Designing a minibinder for an acyl carrier protein

A phenylalanine stands out at this site, a greasy ring on a helix lined with acidic side chains. It belongs to our target, an acyl carrier protein from Pseudomonadota, which faces a helical binder of 91 residues. Structures and binding changes alike come from computer predictions, with nothing measured in a laboratory.

Target: MDTTIDRLRLLLAKDYALDPAALALDAPLDSLGIDSLALAELMFTIEDEFEVAIPGDPVPLRTVGDVVDYIDALVAAKQAGGAVGGVDAARAASNP

Starting binder: SPPEIKRAIKRELFRILRDRGVSPYIVRRARRLYRRVERRFERRGGKDRRYLLQLLLMLADAVAERLADEYPDAYRDVARLAEAIEERLRQ

Modelled complex:
Amino acid sequence: MDTTIDRLRLLLAKDYALDPAALALDAPLDSLGIDSLALAELMFTIEDEFEVAIPGDPVPLRTVGDVVDYIDALVAAKQAGGAVGGVDAARAASNP
Amino acid sequence: SPPEIKRAIKRELFRILRDRGVSPYIVRRARRLYRRVERRFERRGGKDRRYLLQLLLMLADAVAERLADEYPDAYRDVARLAEAIEERLRQ
């Protein structure tokens, strides 16, 4: 199973009864019935599934692809913080 | 203090929703999201004031966006609450 997009499709299908094949990267979240409250709840579920931390800064997430990109960035920041240990650039990227 | 900040913002948010007649369905969903905020804050140690404010800002923004078309007066009040949270993040 591919990591981000396939796992996200599984979560969306499970939580929102959506057909995973219909979850193209360009699909708008609101066209899938995912309003701002549902998206915010989804973000907490993503934290649990991908073991990442959602920063408090607002991020405009309009499409499935936007969510995938956001998850990938969070996973990358987590791995850089855990793997590097001394790189100030990683601090700047992850500092709240 | 973080417990005082959390309670104050919760109280103000839900007072706005009540006073502006926002549907019980939206209020219930907002309350569920607040409990996710609370649980996440505690899981991260329960002491990081800036992190708490960031989570509460995300909550207020999500609620405001849900209200924008259907409840414009509630939207304005929640957006003002979000601005107050953002101001505290600058301090």

The ring is the target's Phe44, initially surrounded by the binder's Leu33, Val37, Leu55 and Met58. Arginines on binder helix 2 pair with the target's Asp35, Glu41, Glu47 and Asp48, while helix 3 reaches the target's Ser36 and Leu37. Every mutation is in the binder, and each trial is compared with the template, the best design so far.

1. What happens with Ile26Met, Arg29Asn and Arg32Phe, all in helix 2? The variant is far inferior by the score and is set aside. Ile26 only grazes the target's Leu37, but the arginines form salt bridges to its Asp35 and Glu41. Removing two positive charges beside an acidic surface may be costly, though the model finds no reliable arrangement to inspect.

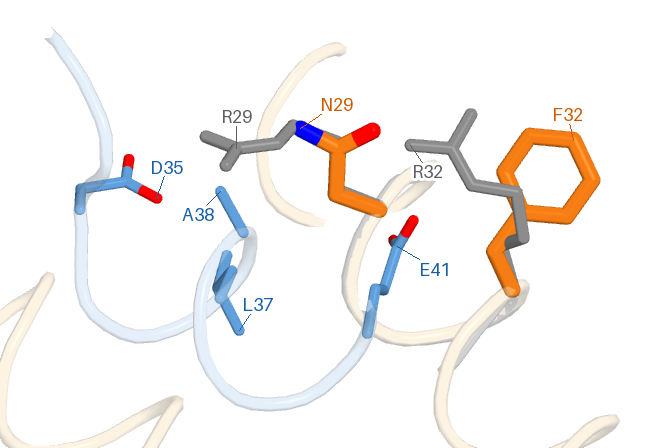
Arg29Asn and Arg32Phe, laid onto the earlier pose near target Asp35, Leu37 and Glu41, with old side chains gray, new ones orange and target residues blue. Here and below, any dashes link polar atoms that lie close in one sampled model; some don't hold up in repeat predictions, and the text doesn't count them.

2. How does Gln54Arg fare in helix 3? The score is essentially level, so the template stays. Glutamine brushes the target's Gly56, and arginine brushes its Pro55 instead. The added charge finds no acidic partner, which may be why it matters so little.

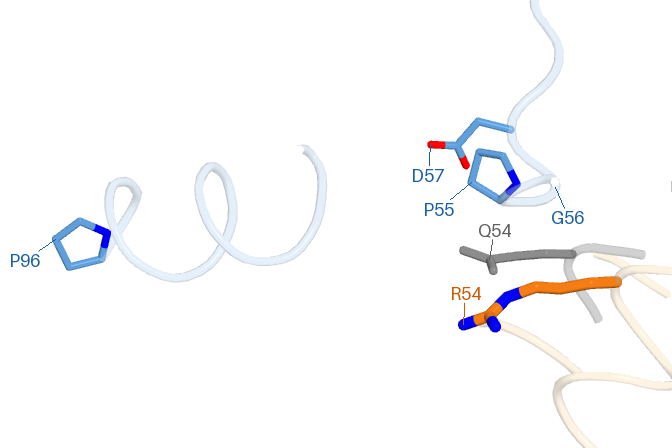
Gln54Arg beside target Pro55, Gly56 and Asp57.

3. What comes of combining Gly21Arg, Arg40Lys, Met58Val and Leu59Val? The result is a predicted gain, and all four enter the template. In helix 2, Lys40 keeps the salt bridges to the target's Glu47 and Asp48 and adds a hydrogen bond to its Phe44 backbone. In helix 3, Val58 maintains contact with that ring and Val59 joins in, while binder Tyr51 now hydrogen-bonds to target Glu47. Position 21, in a loop, makes no lasting contact. Smaller side chains may let the ring settle closer, but no single mutation can take the credit.

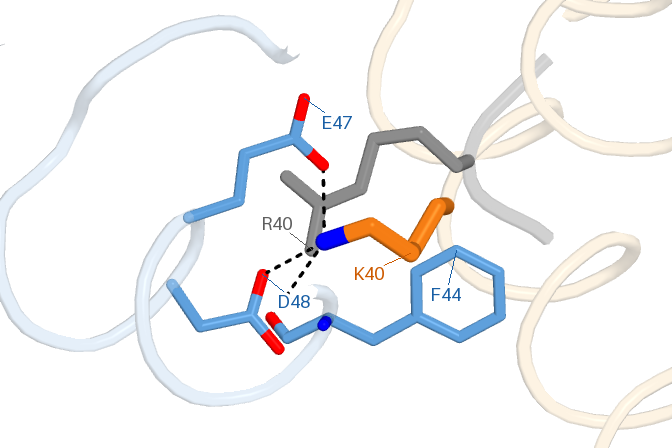
Arg40Lys with target Phe44, Glu47 and Asp48.

4. And Asp61Asn alone, in helix 3? It is superior by the score and is carried forward. The aspartate has no steady partner, whereas asparagine, with its amide donor, hydrogen-bonds to the backbone of the target's Gly56. Binder Leu57 also comes against that glycine as Gln54 leaves it. Either the new contacts or the removal of a negative charge near an acidic target could explain the change.

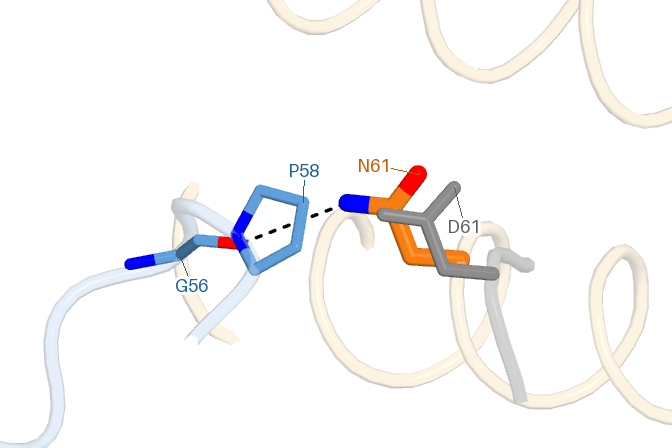
Asp61Asn beside target Gly56 and Pro58.

5. Where do Lys40Arg, Phe41Tyr and Val58Phe take us? They give a predicted loss and are dropped. Arg40 keeps the lysine's bonds, binder position 41 stays out of contact, and Phe58 reaches the target's Met43 as well as its Ala40 and Phe44. Yet binder Arg29 loses its bridge to target Asp35, and binder Tyr51 its hydrogen bond to target Glu47. The added bulk may unsettle the fit.

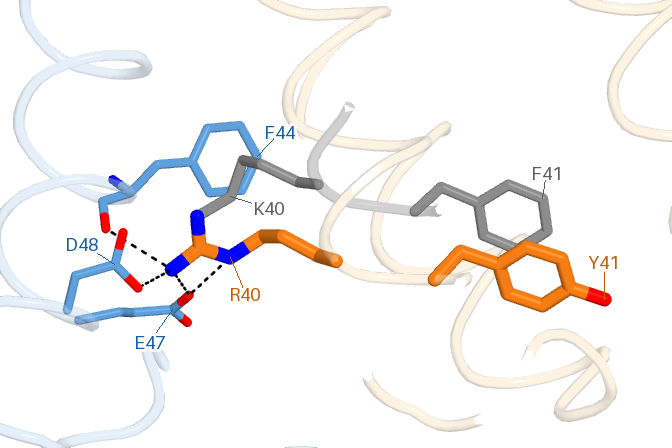
Lys40Arg and Phe41Tyr with target Phe44, Glu47 and Asp48.

6. What about Arg29Ile, Leu55Glu, Leu57Asp and Val58Asn? The predicted loss is large, and the template stands. No dependable pose emerges, so we must reason from the old contacts. A salt bridge to the target's Asp35 is given up, and three hydrophobic helix 3 residues that meet its Phe44 or Gly56 turn polar. Two become acidic, probably a poor match for this negative surface.

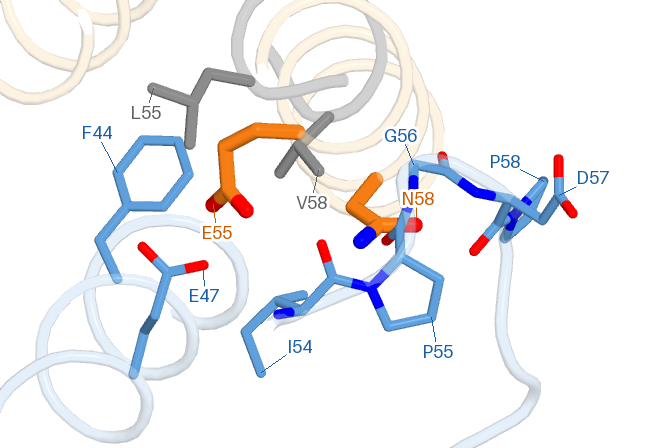
Val58Asn and Leu55Glu, laid onto the earlier pose near target Phe44, Glu47 and Gly56.

7. Suppose we make Lys40His, Leu57Pro, Ala62Ser and Glu65Leu? By the score this is far inferior, and the model cannot place the binder with confidence. Histidine is shorter than lysine and mostly uncharged, so it is unlikely to hold the target's Glu47 and Asp48. Proline may distort helix 3, where positions 62 and 65 meet target Ser36. These possible causes cannot be separated, and none of the mutations is kept.

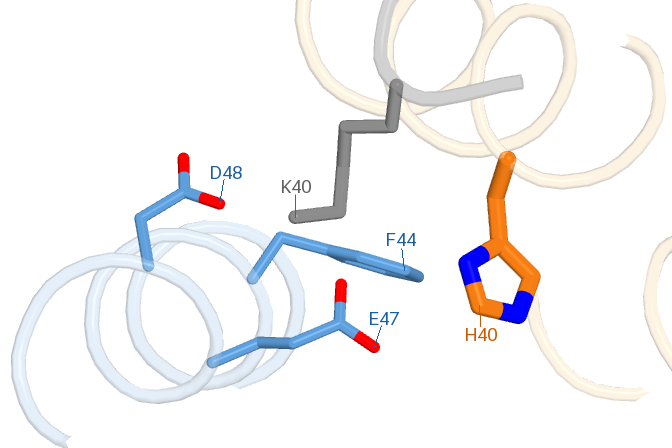
Lys40His with target Phe44, Glu47 and Asp48.

8. How do Arg36Lys, Arg43Pro, Val59Ile and Arg66Ile perform together? They are inferior by the score, so the template remains. Lys36 still lies against the target's Phe44 but lacks the arginine's bonds to its Glu41 backbone, Thr45 and Asp48. Ile66 retains a backbone hydrogen bond to target Ser36 but cannot form a salt bridge with Asp35. Ile59 touches the ring as valine does, while Pro43 gives up a faint contact and may strain helix 2. The cost could be shared.

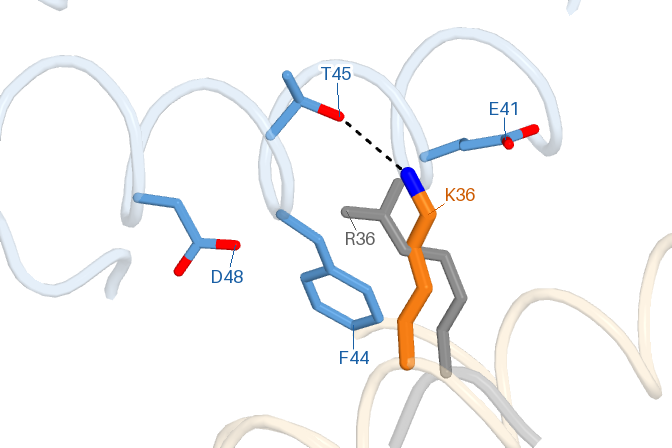
Arg36Lys with target Glu41, Phe44, Thr45 and Asp48.

9. What does Lys40Ala do by itself? It brings a large predicted loss, and lysine stays. The lysine lays its hydrocarbon chain along the target's Phe44, bonds to that residue's backbone and pairs with its Glu47 and Asp48. Alanine scarcely reaches the surface, and neighbouring contacts go too. With only one mutation made, we have direct evidence that this side chain matters to the model, probably for both reach and charge.

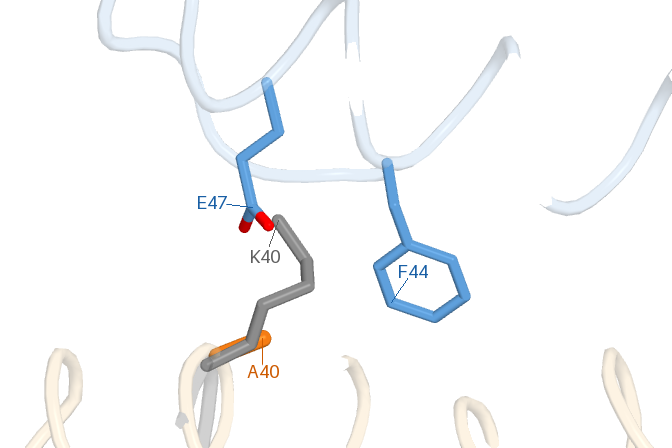
Lys40Ala near target Phe44 and Glu47, with the old binder laid onto the new pose.

10. What follows from Arg29His, Arg32Asn, Leu33Phe and Leu57Val? The variant scores far below the template and is discarded. The salt bridges from positions 29 and 32 vanish, and Val57 no longer meets the target's Gly56. Phe33 keeps the leucine's neighbours, but the binder shifts: His29 reaches target Tyr16 and Glu41, and binder Arg36 abandons target Phe44 and Asp48 for Asp15. The new contacts apparently cannot replace the old.

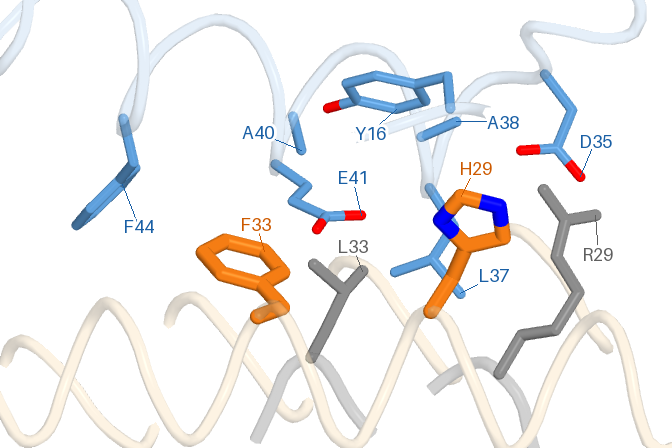
Leu33Phe and Arg29His with target Tyr16, Leu37, Glu41 and Phe44.

11. What if Leu33Tyr is the only change? The predicted loss is large, so leucine is retained. It nestles among the target's Leu37, Ala40, Glu41 and Phe44, at the heart of the interface. Tyrosine yields no trustworthy pose; presumably its ring and hydroxyl are too large or too polar for that space.

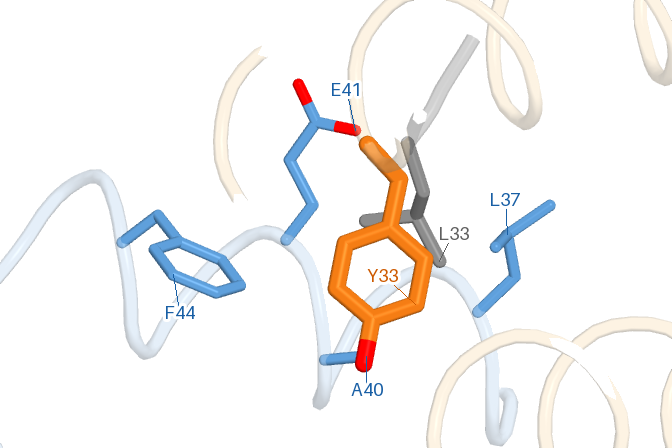
Leu33Tyr among target Leu37, Ala40, Glu41 and Phe44.

12. And tyrosine elsewhere, as Asn61Tyr? The score hardly moves, and the template keeps asparagine. Tyrosine trades the hydrogen bond to the target's Gly56 for packing against its Pro58. Perhaps the two contacts are worth about the same, or perhaps trial 4 mainly rewarded the removal of aspartate's charge.

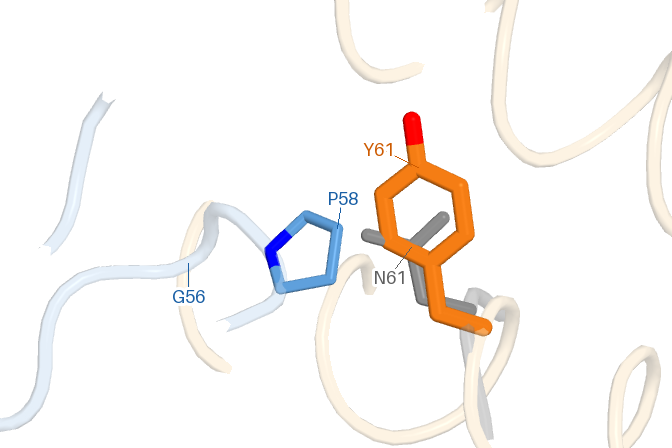
Asn61Tyr beside target Gly56 and Pro58.

13. How does the set Leu33Phe, Leu55Val, Glu65Arg and Arg66Leu compare? It is far inferior by the score and goes no further. Positions 33, 55 and 65 keep their partners, but Leu66 lacks the salt bridge to the target's Asp35. Binder Lys40 also loses its hydrogen bond to the backbone of target Phe44. A ring at position 33 again accompanies a loss, which suggests crowding, though the contacts do not fully explain its size.

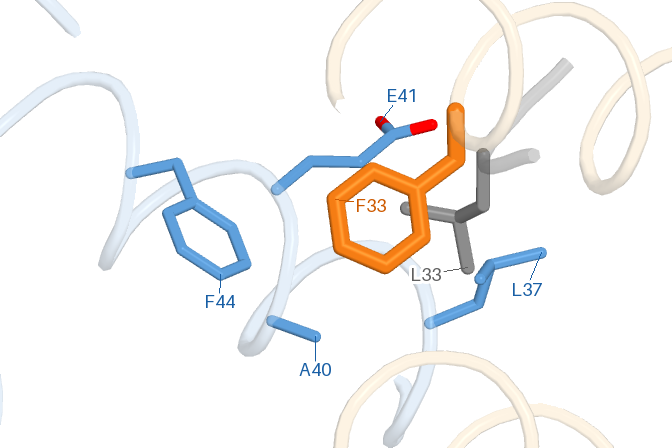
Leu33Phe among target Leu37, Ala40, Glu41 and Phe44.

14. What should we expect of Arg32Tyr, Leu33Glu, Leu55Tyr and Val58Met? They produce a large predicted loss, leaving the template unchanged. Glu33 surrenders most of the leucine's packing and puts a negative charge beside the target's Glu41, just as Tyr32 gives up the bridge to it. Tyr55 gains a hydrogen bond to target Glu47, and Met58 reaches target Met43 and Ile54. Repulsion and lost central packing probably outweigh those additions.

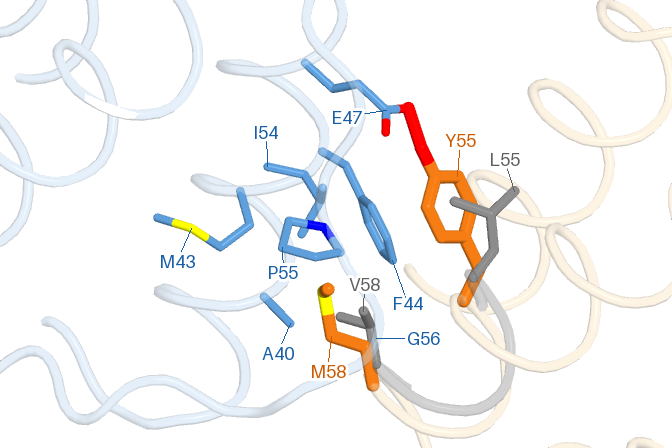
Val58Met and Leu55Tyr with target Met43, Phe44, Glu47 and Ile54.

15. What is the effect of Arg36Ile alone? The score comes out about even, and arginine stays. Isoleucine still rests on the target's Phe44 but forfeits the bonds to its Glu41, Thr45 and Asp48. Binder Tyr25 and Ile26 pick up target Asp35 and Leu37, which may compensate. Those arginine bonds therefore seem dispensable, and their absence is a doubtful explanation for trial 8.

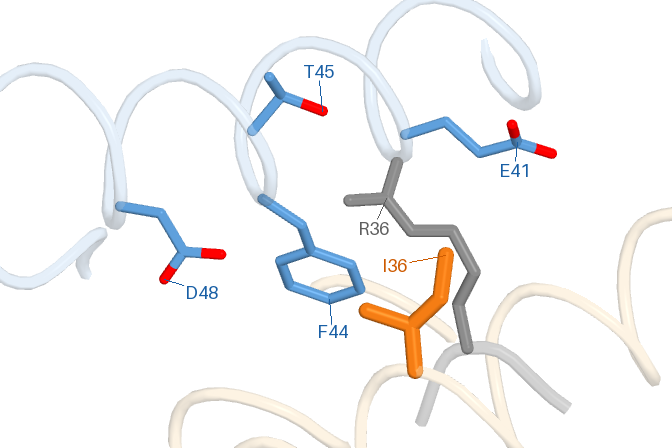
Arg36Ile with target Glu41, Phe44, Thr45 and Asp48.

16. And Arg32Ala, one helical turn away? There is no appreciable predicted change, so the template holds. The salt bridge to the target's Glu41 disappears, and alanine only skims that residue. Water often competes well for such charges, which may make this pair worth little. Losing it is thus unlikely, alone, to explain trials 1, 10 or 14.

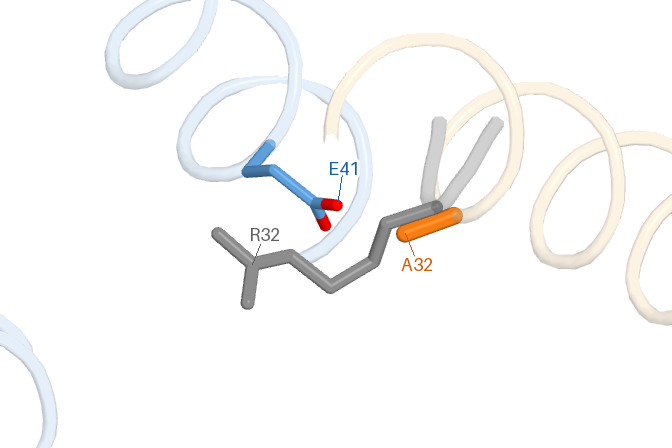
Arg32Ala beside target Glu41.

17. How do Lys40Arg, Tyr51Lys and Ala62Val turn out? They are far inferior by the score, with no convincing pose, and are left behind. Arginine has occupied position 40 in well-defined complexes, so suspicion falls more on helix 3. There, Tyr51 hydrogen-bonds to the target's Glu47, and little Ala62 sits against its Ser36 and Leu37, where a branched valine may not fit.

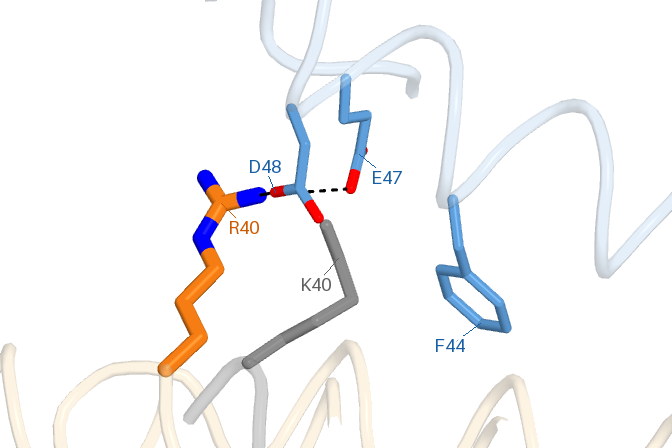
Lys40Arg with target Phe44, Glu47 and Asp48.

18. What do Tyr34Met, Asp69Glu and Glu86Arg bring? A predicted gain, and all three join the template. Positions 34 and 69, in helices 2 and 3, make no steady target contact before or after. In helix 4, Glu86 sits near the like charge of the target's Asp57, and arginine turns that repulsion into a salt bridge. This is the likeliest cause, though it is not tested alone and contacts also rearrange around target Asp35.

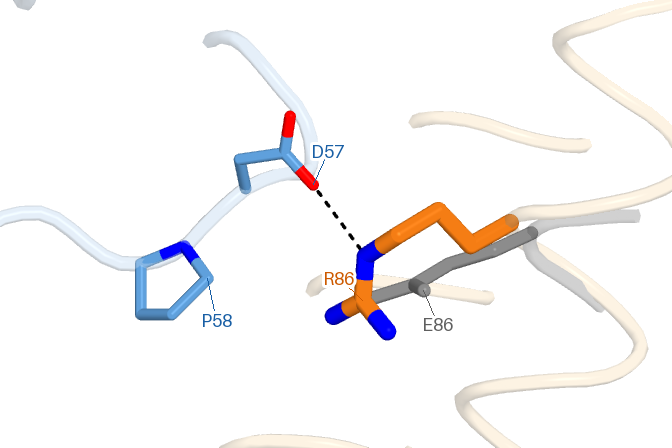
Glu86Arg beside target Asp57 and Pro58.

The design from trial 18 is the best overall, far superior to the start by the score and with a confidently predicted interface. It carries Gly21Arg, Tyr34Met, Arg40Lys, Met58Val, Leu59Val, Asp61Asn, Asp69Glu and Glu86Arg.

Final binder: SPPEIKRAIKRELFRILRDRRVSPYIVRRARRLMRRVERKFERRGGKDRRYLLQLLLVVANAVAERLAEEYPDAYRDVARLAEAIRERLRQ

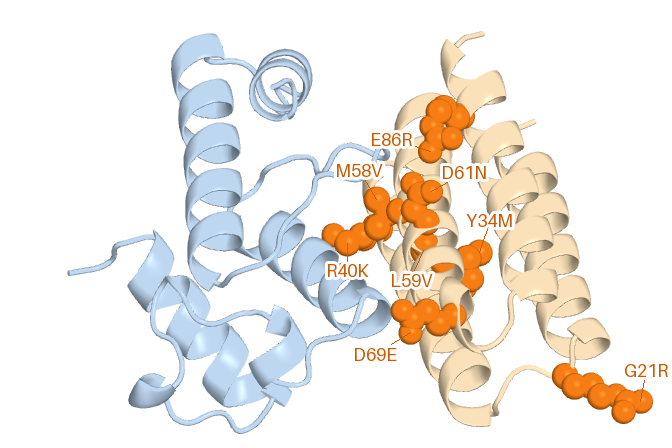
The final complex, with the target pale blue, the binder pale orange and side chains that differ from the start as orange spheres.

So what does this target want? The predictions favor a close aliphatic fit around its Phe44, supplied by binder Leu33, Val37, Leu55, Val58 and Val59, with a long positive side chain at position 40 to reach its Glu47 and Asp48. Leu33 and Lys40 have the clearest support from single mutations. Toward the target's Gly56 to Pro58 loop, the predictions favor a neutral residue at 61 and probably arginine at 86. Tyr51, a small Ala62 and Arg66 appear worth keeping, although they change only in groups, while positions 32, 36 and 54 each tolerate the one substitution tested alone.

The predictions argue against rings or acids at 33, a short side chain at 40 and negative charges facing the target's acidic residues. Polar replacements around Phe44 and prolines within the binding helices also look unfavorable, on the weaker evidence of combined mutations.